# Mutants of a minibinder against a Corynebacterium DUF3558 protein

The target was a DUF3558 domain-containing protein from Corynebacterium.

Target sequence: MLVASASIILAACQTPPPQPGDGQDESAASTPTAQSTEQAVSEDQSSATANTDGSPIIFDPVEAGKNLPDPCLELSEETMNRIGFTGEFQRFTYGLDDELLGKGISCDLDLIEDTRLEVTTFGFYTDNVSKEFIKKQGFFIRDVPESKVPNAYFYTFSPRNQSRCFIGAHTPRGRLGLVASGPTTWTWEESCPLALKYFDKTYTATDGFTWLKSSPDKYERNNR

Starting minibinder: GYEVVEVEKLAENIYVVILLDLNYKDPKYERYFVQVLMLVKDKDGKDHFIILMIFFIYRPKKQ

Predicted complex (target, then binder):
Amino acid sequence: MLVASASIILAACQTPPPQPGDGQDESAASTPTAQSTEQAVSEDQSSATANTDGSPIIFDPVEAGKNLPDPCLELSEETMNRIGFTGEFQRFTYGLDDELLGKGISCDLDLIEDTRLEVTTFGFYTDNVSKEFIKKQGFFIRDVPESKVPNAYFYTFSPRNQSRCFIGAHTPRGRLGLVASGPTTWTWEESCPLALKYFDKTYTATDGFTWLKSSPDKYERNNR
Amino acid sequence: GYEVVEVEKLAENIYVVILLDLNYKDPKYERYFVQVLMLVKDKDGKDHFIILMIFFIYRPKKQ
Repeated sequence: MLVASASIILAACQTPPPQPGDGQDESAASTPTAQSTEQAVSEDQSSATANTDGSPIIFDPVEAGKNLPDPCLELSEETMNRIGFTGEFQRFTYGLDDELLGKGISCDLDLIEDTRLEVTTFGFYTDNVSKEFIKKQGFFIRDVPESKVPNAYFYTFSPRNQSRCFIGAHTPRGRLGLVASGPTTWTWEESCPLALKYFDKTYTATDGFTWLKSSPDKYERNNR
Repeated sequence: GYEVVEVEKLAENIYVVILLDLNYKDPKYERYFVQVLMLVKDKDGKDHFIILMIFFIYRPKKQ
């Protein structure tokens, strides 16, 4: 029984007081994507990460926090194997029921090939944290238009540690994310392509994140 | 069992706490539990932390 809350630090931070914040810029109006590249096979809203016009999904953080994606419990072992993972996982949930922000599920995974976790680790990380928040905190790396996943972006929670890269996209159920982490000598030039690779494989293996577009069935989503 | 081994400020109100997992037993590796925390104020103006993310990292043991 894993309990992340038992590990929470209760002591107040001893760091100096924070500095005054800066104002925020007004957001620019969204621009519909004018694209000429071929898309997924479906012509309606077949992707869980894009509206019909291709614009990003906007989720309500509170509703997302109540219904976060949970790849550990929602994806079958067969689907995990198709992505490249063993199907074994270490799962944690965190955040309080009443939090408007900071609710999440982490799902650490192993590659089918026994890498011993000594050099690379992977995980699904789903939460109610928006791309807008990531940009405001300085944790945004870049958009990833080369991904099979519409509106994917790279981000980090540790900008000084480039051996770890997250890739994510908004869904109606919150942010779906995947992290790839490697040796401490890696930069984002190694870690981010690895995250992208497995995010794309997840997209393909789940038929375009179809399970995220409706209420989840327990452990039996697609072809079981 | 966990032991805090590092606390690091990443941004104005974002902190990372790294904890050694004392119950993880592996001959080659140590496992650390990493919490990314955000400092917020509640409705009474008191500080508290919420968790933005949790993950593990594995590092080789020193010989």

All structures and outcomes below were computed, and none was tested experimentally.

## p.Glu12Tyr + p.Phe56His

The mutant p.Glu12Tyr + p.Phe56His ranked worse than the starting design, which remained the baseline. In the binder, loop residue Glu12 had made no lasting contact, while Phe56 on strand 4 had rested against target Gln90 and Phe92. The mutant could not be placed reliably on the target. The more polar histidine may have suited that patch less, but the two mutations were not separated.

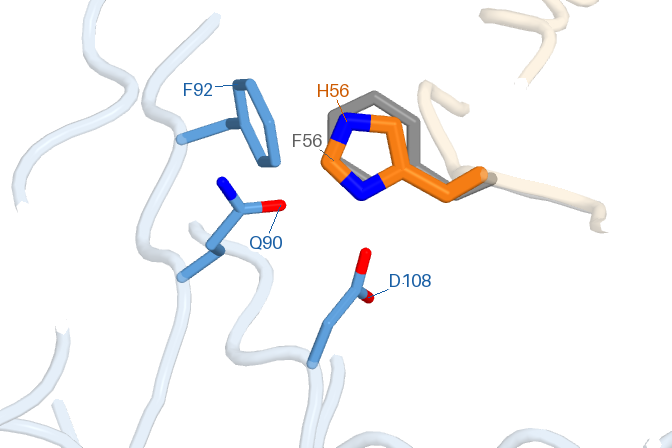
The p.Phe56His site with target Gln90, Phe92 and Asp108, showing the old side chain in gray, the new in orange and target residues in blue. In every panel, a dashed line is a polar contact in that particular model; the discussion ignores those that don't recur across predictions.

## p.Tyr15Thr

On strand 2, p.Tyr15Thr was predicted to be damaging. Binder Tyr15 had no consistent target partner, and the mutant's binding position was uncertain, so the contacts did not explain the loss.

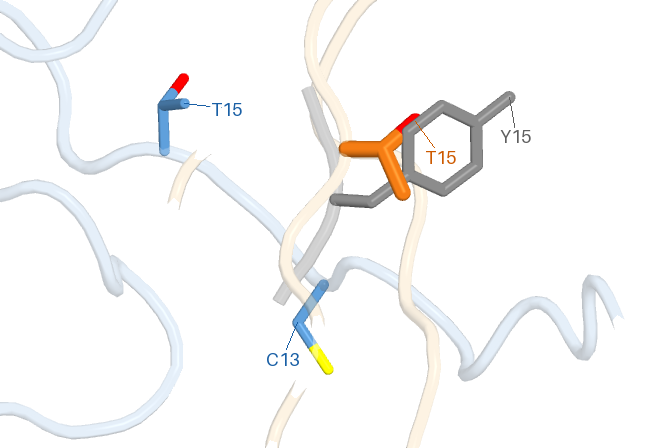
The p.Tyr15Thr site with target Cys13 and Thr15.

## p.Arg31Met

The strand 3 mutation p.Arg31Met gave a poorer predicted binder. Binder Arg31 had only grazed target Gln90, and no dependable complex emerged with methionine. Losing a charged, hydrogen-bonding group may have mattered, although so faint a contact was weak evidence.

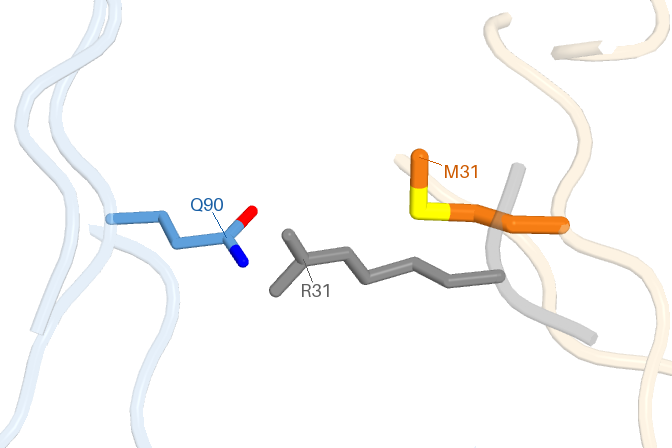
The p.Arg31Met site beside target Gln90.

## p.Val16Ser + p.Phe56Val

With p.Val16Ser + p.Phe56Val, the design ranked far better and became the baseline. Binder position 16, on strand 2, had no stable target contact before or after. Where Phe56 had lain against target Gln90 and Phe92, Val56 met Phe92 and Asp108 and formed backbone hydrogen bonds to Asp108 and Thr121.

The binder shifted, adding a backbone hydrogen bond from its Ile54 to target Ser106, while its Ala11 and Ile14 reached target Phe139 and Phe133, respectively. Compact, strand-favoring valine plausibly let strand 4 lie closer to the target, though neither mutation could be credited alone.

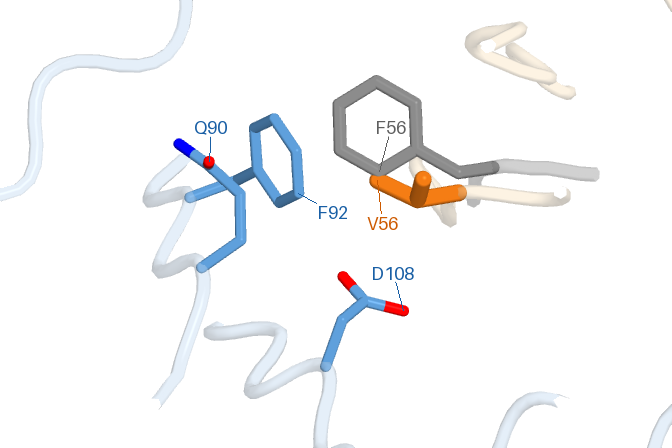
The p.Phe56Val site with target Gln90, Phe92 and Asp108.

## p.Leu10Phe

The strand 1 mutant p.Leu10Phe ranked worse than the new baseline. Binder Leu10 had touched target Phe139, and phenylalanine also reached Phe157, Ser158 and Pro159. However, the binder moved, and its Ala11 and Ile14 lost their newly gained contacts. The ring seemed to win its extra packing at the expense of its neighbors.

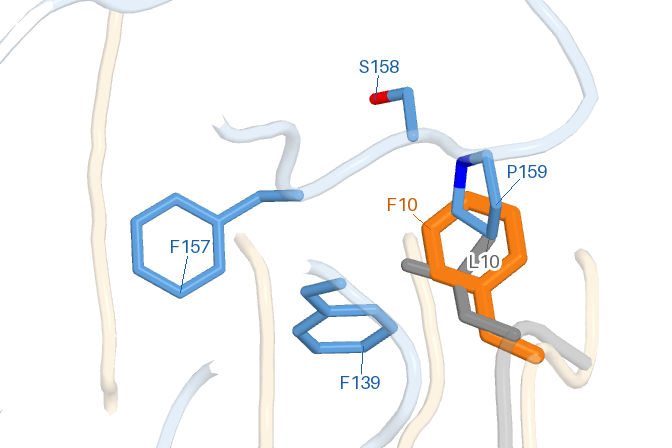
The p.Leu10Phe site with target Phe139, Phe157, Ser158 and Pro159.

## p.Phe33Lys

On strand 3, p.Phe33Lys was predicted to be advantageous and was carried forward. Lysine lay against target Phe92 as phenylalanine had, presumably through its hydrocarbon stem. Binder Leu52 gained contact with target Phe157, but binder Leu10, Ile14 and Phe49 lost packing, and binder Arg31 approached the similarly charged target Arg224. These mixed changes left the improvement without a clear cause.

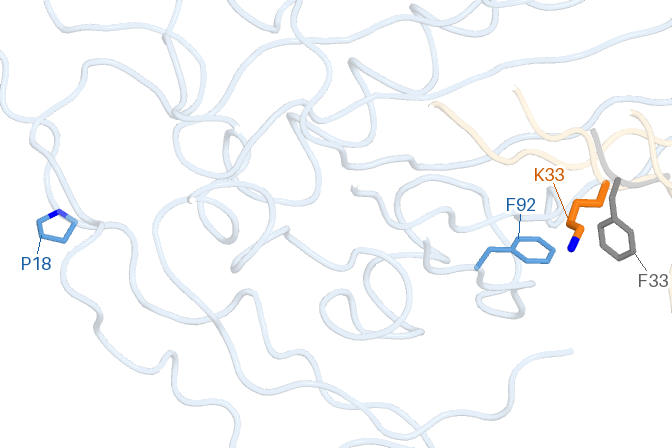
The p.Phe33Lys site with target Pro18 and Phe92.

## p.Met38Gln

The mutation p.Met38Gln was predicted to be tolerated, but was not kept. On binder strand 3, glutamine leaned on target Phe133 just as methionine had, suggesting that a polar side chain of similar length could serve there.

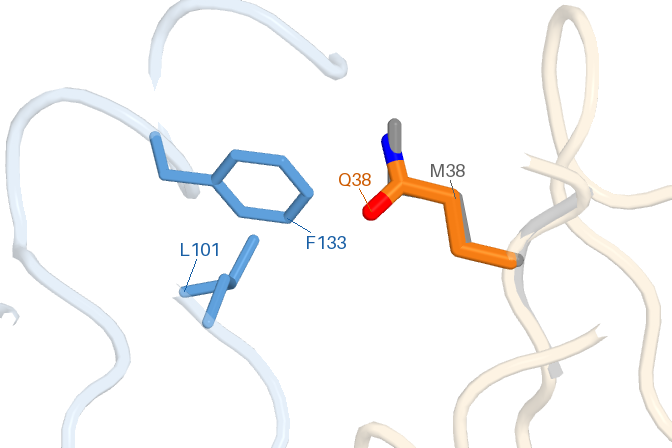
The p.Met38Gln site with target Leu101 and Phe133, the old binder overlaid on the new pose.

## p.Glu8Ser + p.Leu52Gly

Combining p.Glu8Ser + p.Leu52Gly produced a far poorer predicted binder. Glu8 on binder strand 1 had formed a salt bridge with target Arg160, and Leu52 on strand 4 had nestled among target Leu101, Phe133 and Phe157. The mutant had no trustworthy placement. Serine removed the charge and glycine the entire hydrophobic side chain, so either or both could have been responsible.

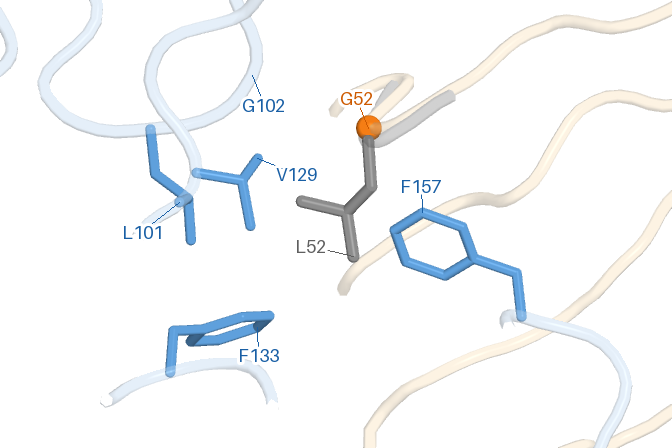
The p.Leu52Gly site with target Leu101, Phe133 and Phe157, the mutant overlaid on the earlier pose.

## p.Lys33Glu

Reversing a charge with p.Lys33Glu left the ranking about level, and lysine stayed. Glutamate preserved the contact with target Phe92. Since either charge served, the earlier gain at binder position 33 probably reflected replacing the ring with a flexible, polar side chain.

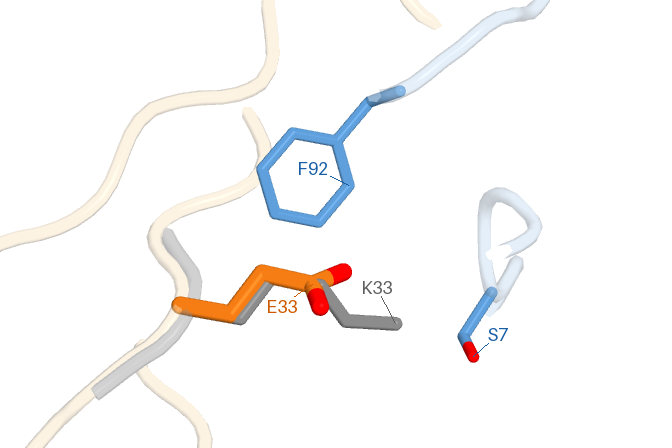
The p.Lys33Glu site with target Ser7 and Phe92, the old binder overlaid on the new pose.

## p.Met53Tyr

In strand 4, p.Met53Tyr was predicted to be severely damaging. Binder Met53 had fitted against target Tyr125, Phe157 and Phe166. Tyrosine kept these partners and added a hydrogen bond to target Arg164, but the binder shifted. Despite some new packing elsewhere, its Ala11, Ile14 and Val36 parted from target Phe139, Gln137 and Phe157, respectively. The rigid ring was probably too bulky for this aromatic cluster.

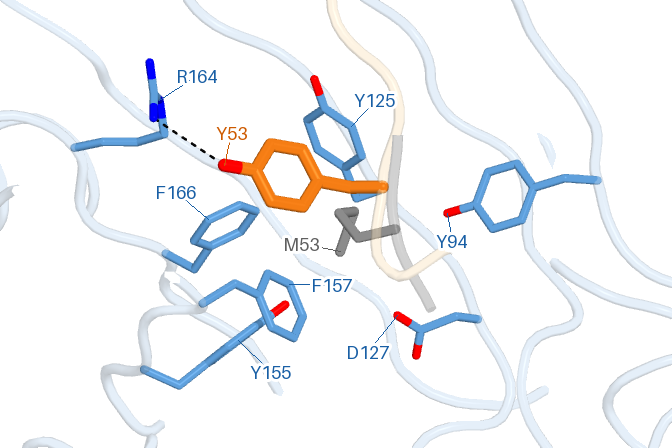
The p.Met53Tyr site with target residues including Tyr125, Phe157, Arg164 and Phe166.

## p.Val36Leu

The mutant p.Val36Leu ranked worse. Both side chains reached target Phe157 from strand 3, but with leucine, binder Ala11 and Ile14 lost touch with target Phe139 and Gln137. The longer side chain may have held that part of the binder away from the target.

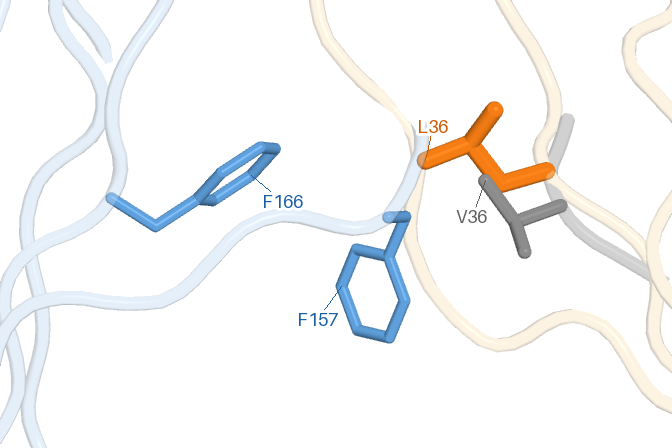
The p.Val36Leu site with target Phe157 and Phe166.

## p.Ile51Gln + p.Leu52Asn

A much poorer predicted binder resulted from p.Ile51Gln + p.Leu52Asn. On strand 4, binder Ile51 had covered target Tyr94, and binder Leu52 had met target Leu101, Phe133 and Phe157. No reliable arrangement was found for the mutant. Polar amides are costly to bury against such hydrophobic surfaces, a likely explanation, though each mutation's share was unknown.

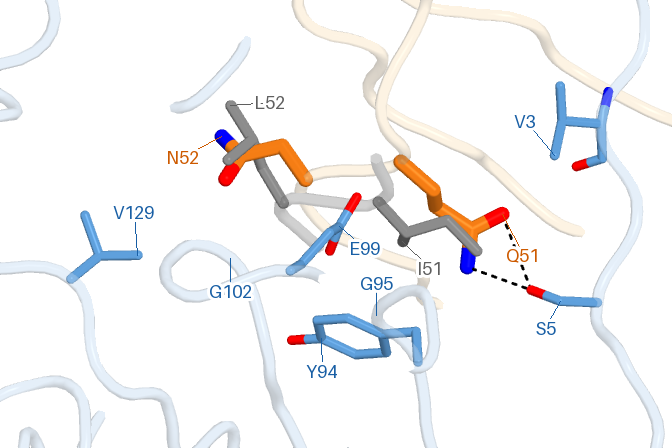
The p.Ile51Gln + p.Leu52Asn sites with target residues including Tyr94, Glu99 and Val129.

## p.Val56Pro

With p.Val56Pro, the design ranked far worse. Proline still touched target Asp108, but lost valine's backbone hydrogen bond to it and the packing against target Phe92. Proline lacks a backbone amide hydrogen and fits poorly within strands, so it probably disrupted the pairing of strand 4 with the target.

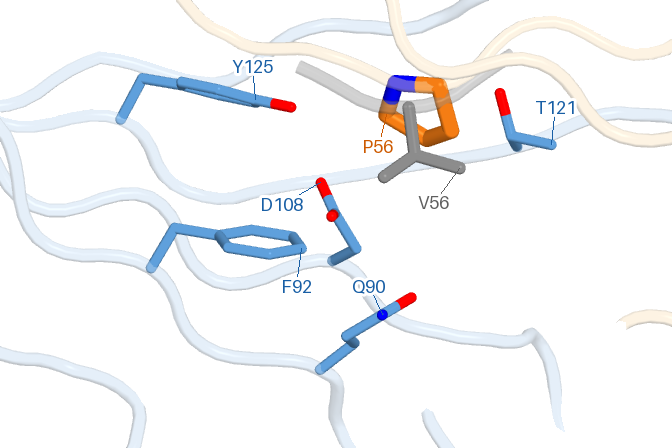
The p.Val56Pro site with target residues including Phe92, Asp108 and Thr121.

## p.Met38Gln + p.Ile51Val

Together, p.Met38Gln + p.Ile51Val were predicted to be tolerated, leaving the baseline unchanged. Binder Gln38 again met target Phe133, and binder Val51 retained isoleucine's contact with target Tyr94. A shorter branched hydrophobe appeared sufficient at position 51.

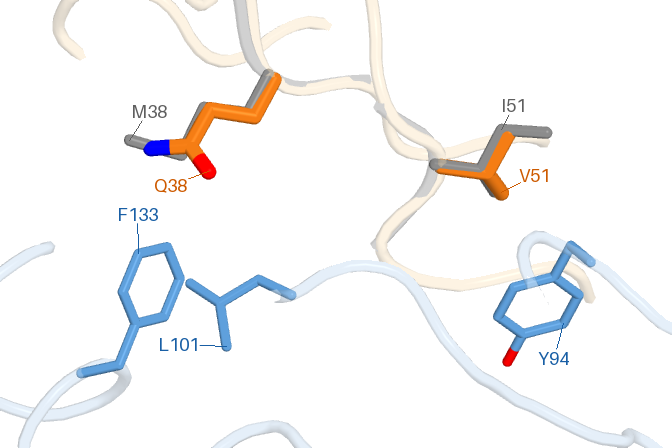
The p.Met38Gln + p.Ile51Val sites with target Tyr94, Leu101 and Phe133.

## p.Met53Val

The mutant p.Met53Val ranked about the same and was not adopted. Valine kept target Phe157 but no longer reached Tyr125 or Phe166. A new salt bridge from binder Asp26 to target Arg116 and a hydrogen bond from binder Tyr58 to target Asp110 may have compensated. Position 53 seemed to accept shrinking more readily than enlargement.

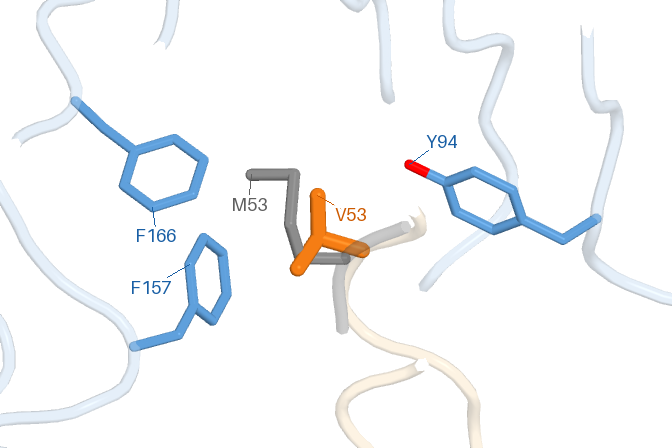
The p.Met53Val site with target Tyr94, Phe157 and Phe166, the old binder overlaid on the new pose.

## p.Val4Ile + p.Lys43Glu

The pair p.Val4Ile + p.Lys43Glu was predicted to be neutral and was left behind. Neither binder position, 4 on strand 1 or 43 in a loop, engaged the target consistently before or after, which fitted the lack of effect.

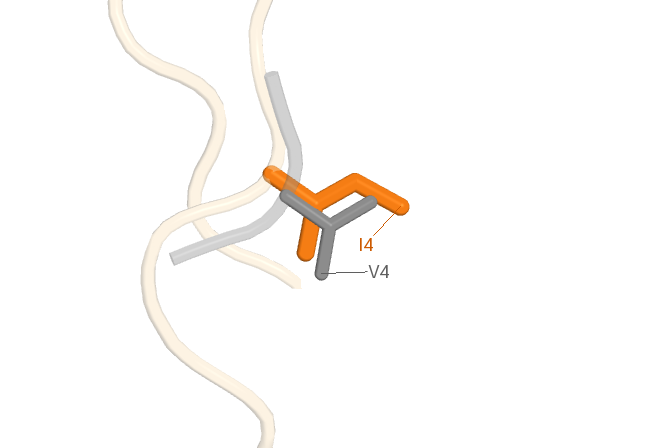
The p.Val4Ile site, with no target residue near enough to draw.

## p.Val56Ser

Introducing p.Val56Ser made a poorer predicted binder. Serine formed backbone hydrogen bonds to target Asp108 and Thr121 and added another hydrogen bond to Asp108, but lost valine's contact with target Phe92. Hydrogen bonding apparently could not replace valine's nonpolar packing or its preference for strands.

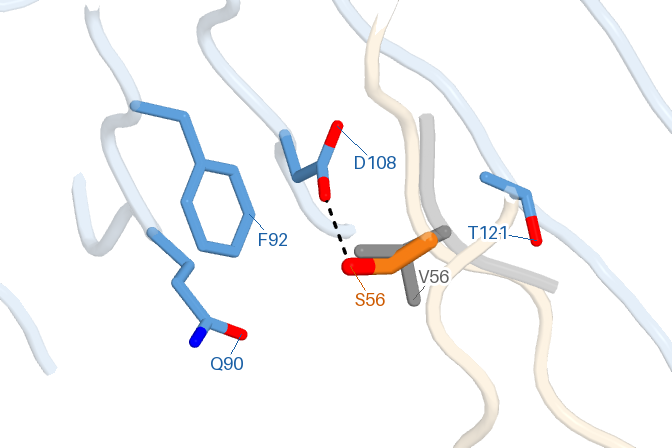
The p.Val56Ser site with target Gln90, Phe92, Asp108 and Thr121.

## p.Leu10Val

The mutation p.Leu10Val was predicted to be advantageous and entered the baseline. Binder Leu10 had by then been resting on target Phe157, and valine touched both Phe157 and Ser158. Given the poorer result with phenylalanine, a compact side chain seemed to seat strand 1 better against this target loop.

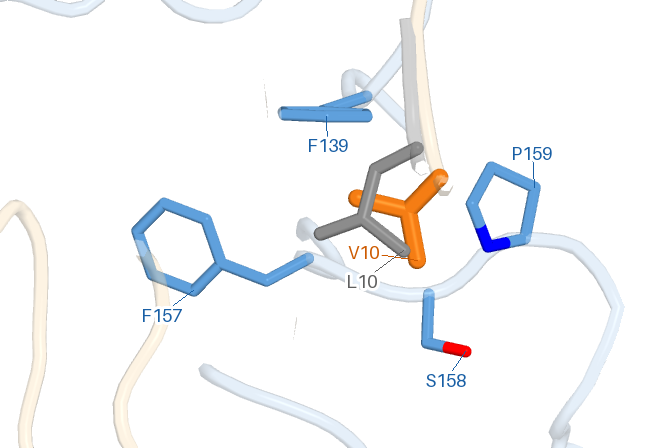
The p.Leu10Val site with target Phe139, Phe157, Ser158 and Pro159.

## p.Leu10Val + p.Val16Ser + p.Phe33Lys + p.Phe56Val

The best design overall carried these four mutations. It ranked far better than the start, and its interface was predicted with confidence.

Final sequence: GYEVVEVEKVAENIYSVILLDLNYKDPKYERYKVQVLMLVKDKDGKDHFIILMIFVIYRPKKQ

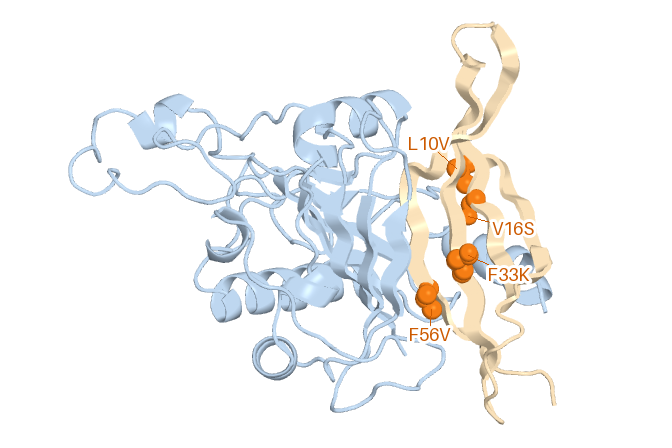
The whole final complex, with the target pale blue, the binder pale orange and side chains that differ from the start as orange spheres.

## What the predictions favored

The predictions favored a hydrophobic binder strand 4 lying along the target's aromatic surface, with backbone hydrogen bonds from binder Ile54 to target Ser106 and from binder Val56 to target Asp108 and Thr121. Position 56 did best with compact, nonpolar valine. Binder position 51 accepted isoleucine or valine against target Tyr94, and position 53 accepted methionine or valine against target Phe157. Leucine appeared important at binder position 52, facing target Leu101, Phe133 and Phe157, although it was never changed alone.

Around that strand, valine was preferred to larger side chains at binder positions 10 and 36. Position 33 favored a flexible residue of either charge over phenylalanine, and position 38 took methionine or glutamine. The best design also retained binder Glu8 paired with target Arg160, binder Arg31 hydrogen-bonded to target Gln90, and binder Tyr15, whose role was unexplained.

The predictions argued against added bulk at binder positions 10, 36 and 53, polar residues at 51 and 52 together, and proline or serine at 56. Extra contacts at a single position did not improve predicted binding when neighboring packing was lost.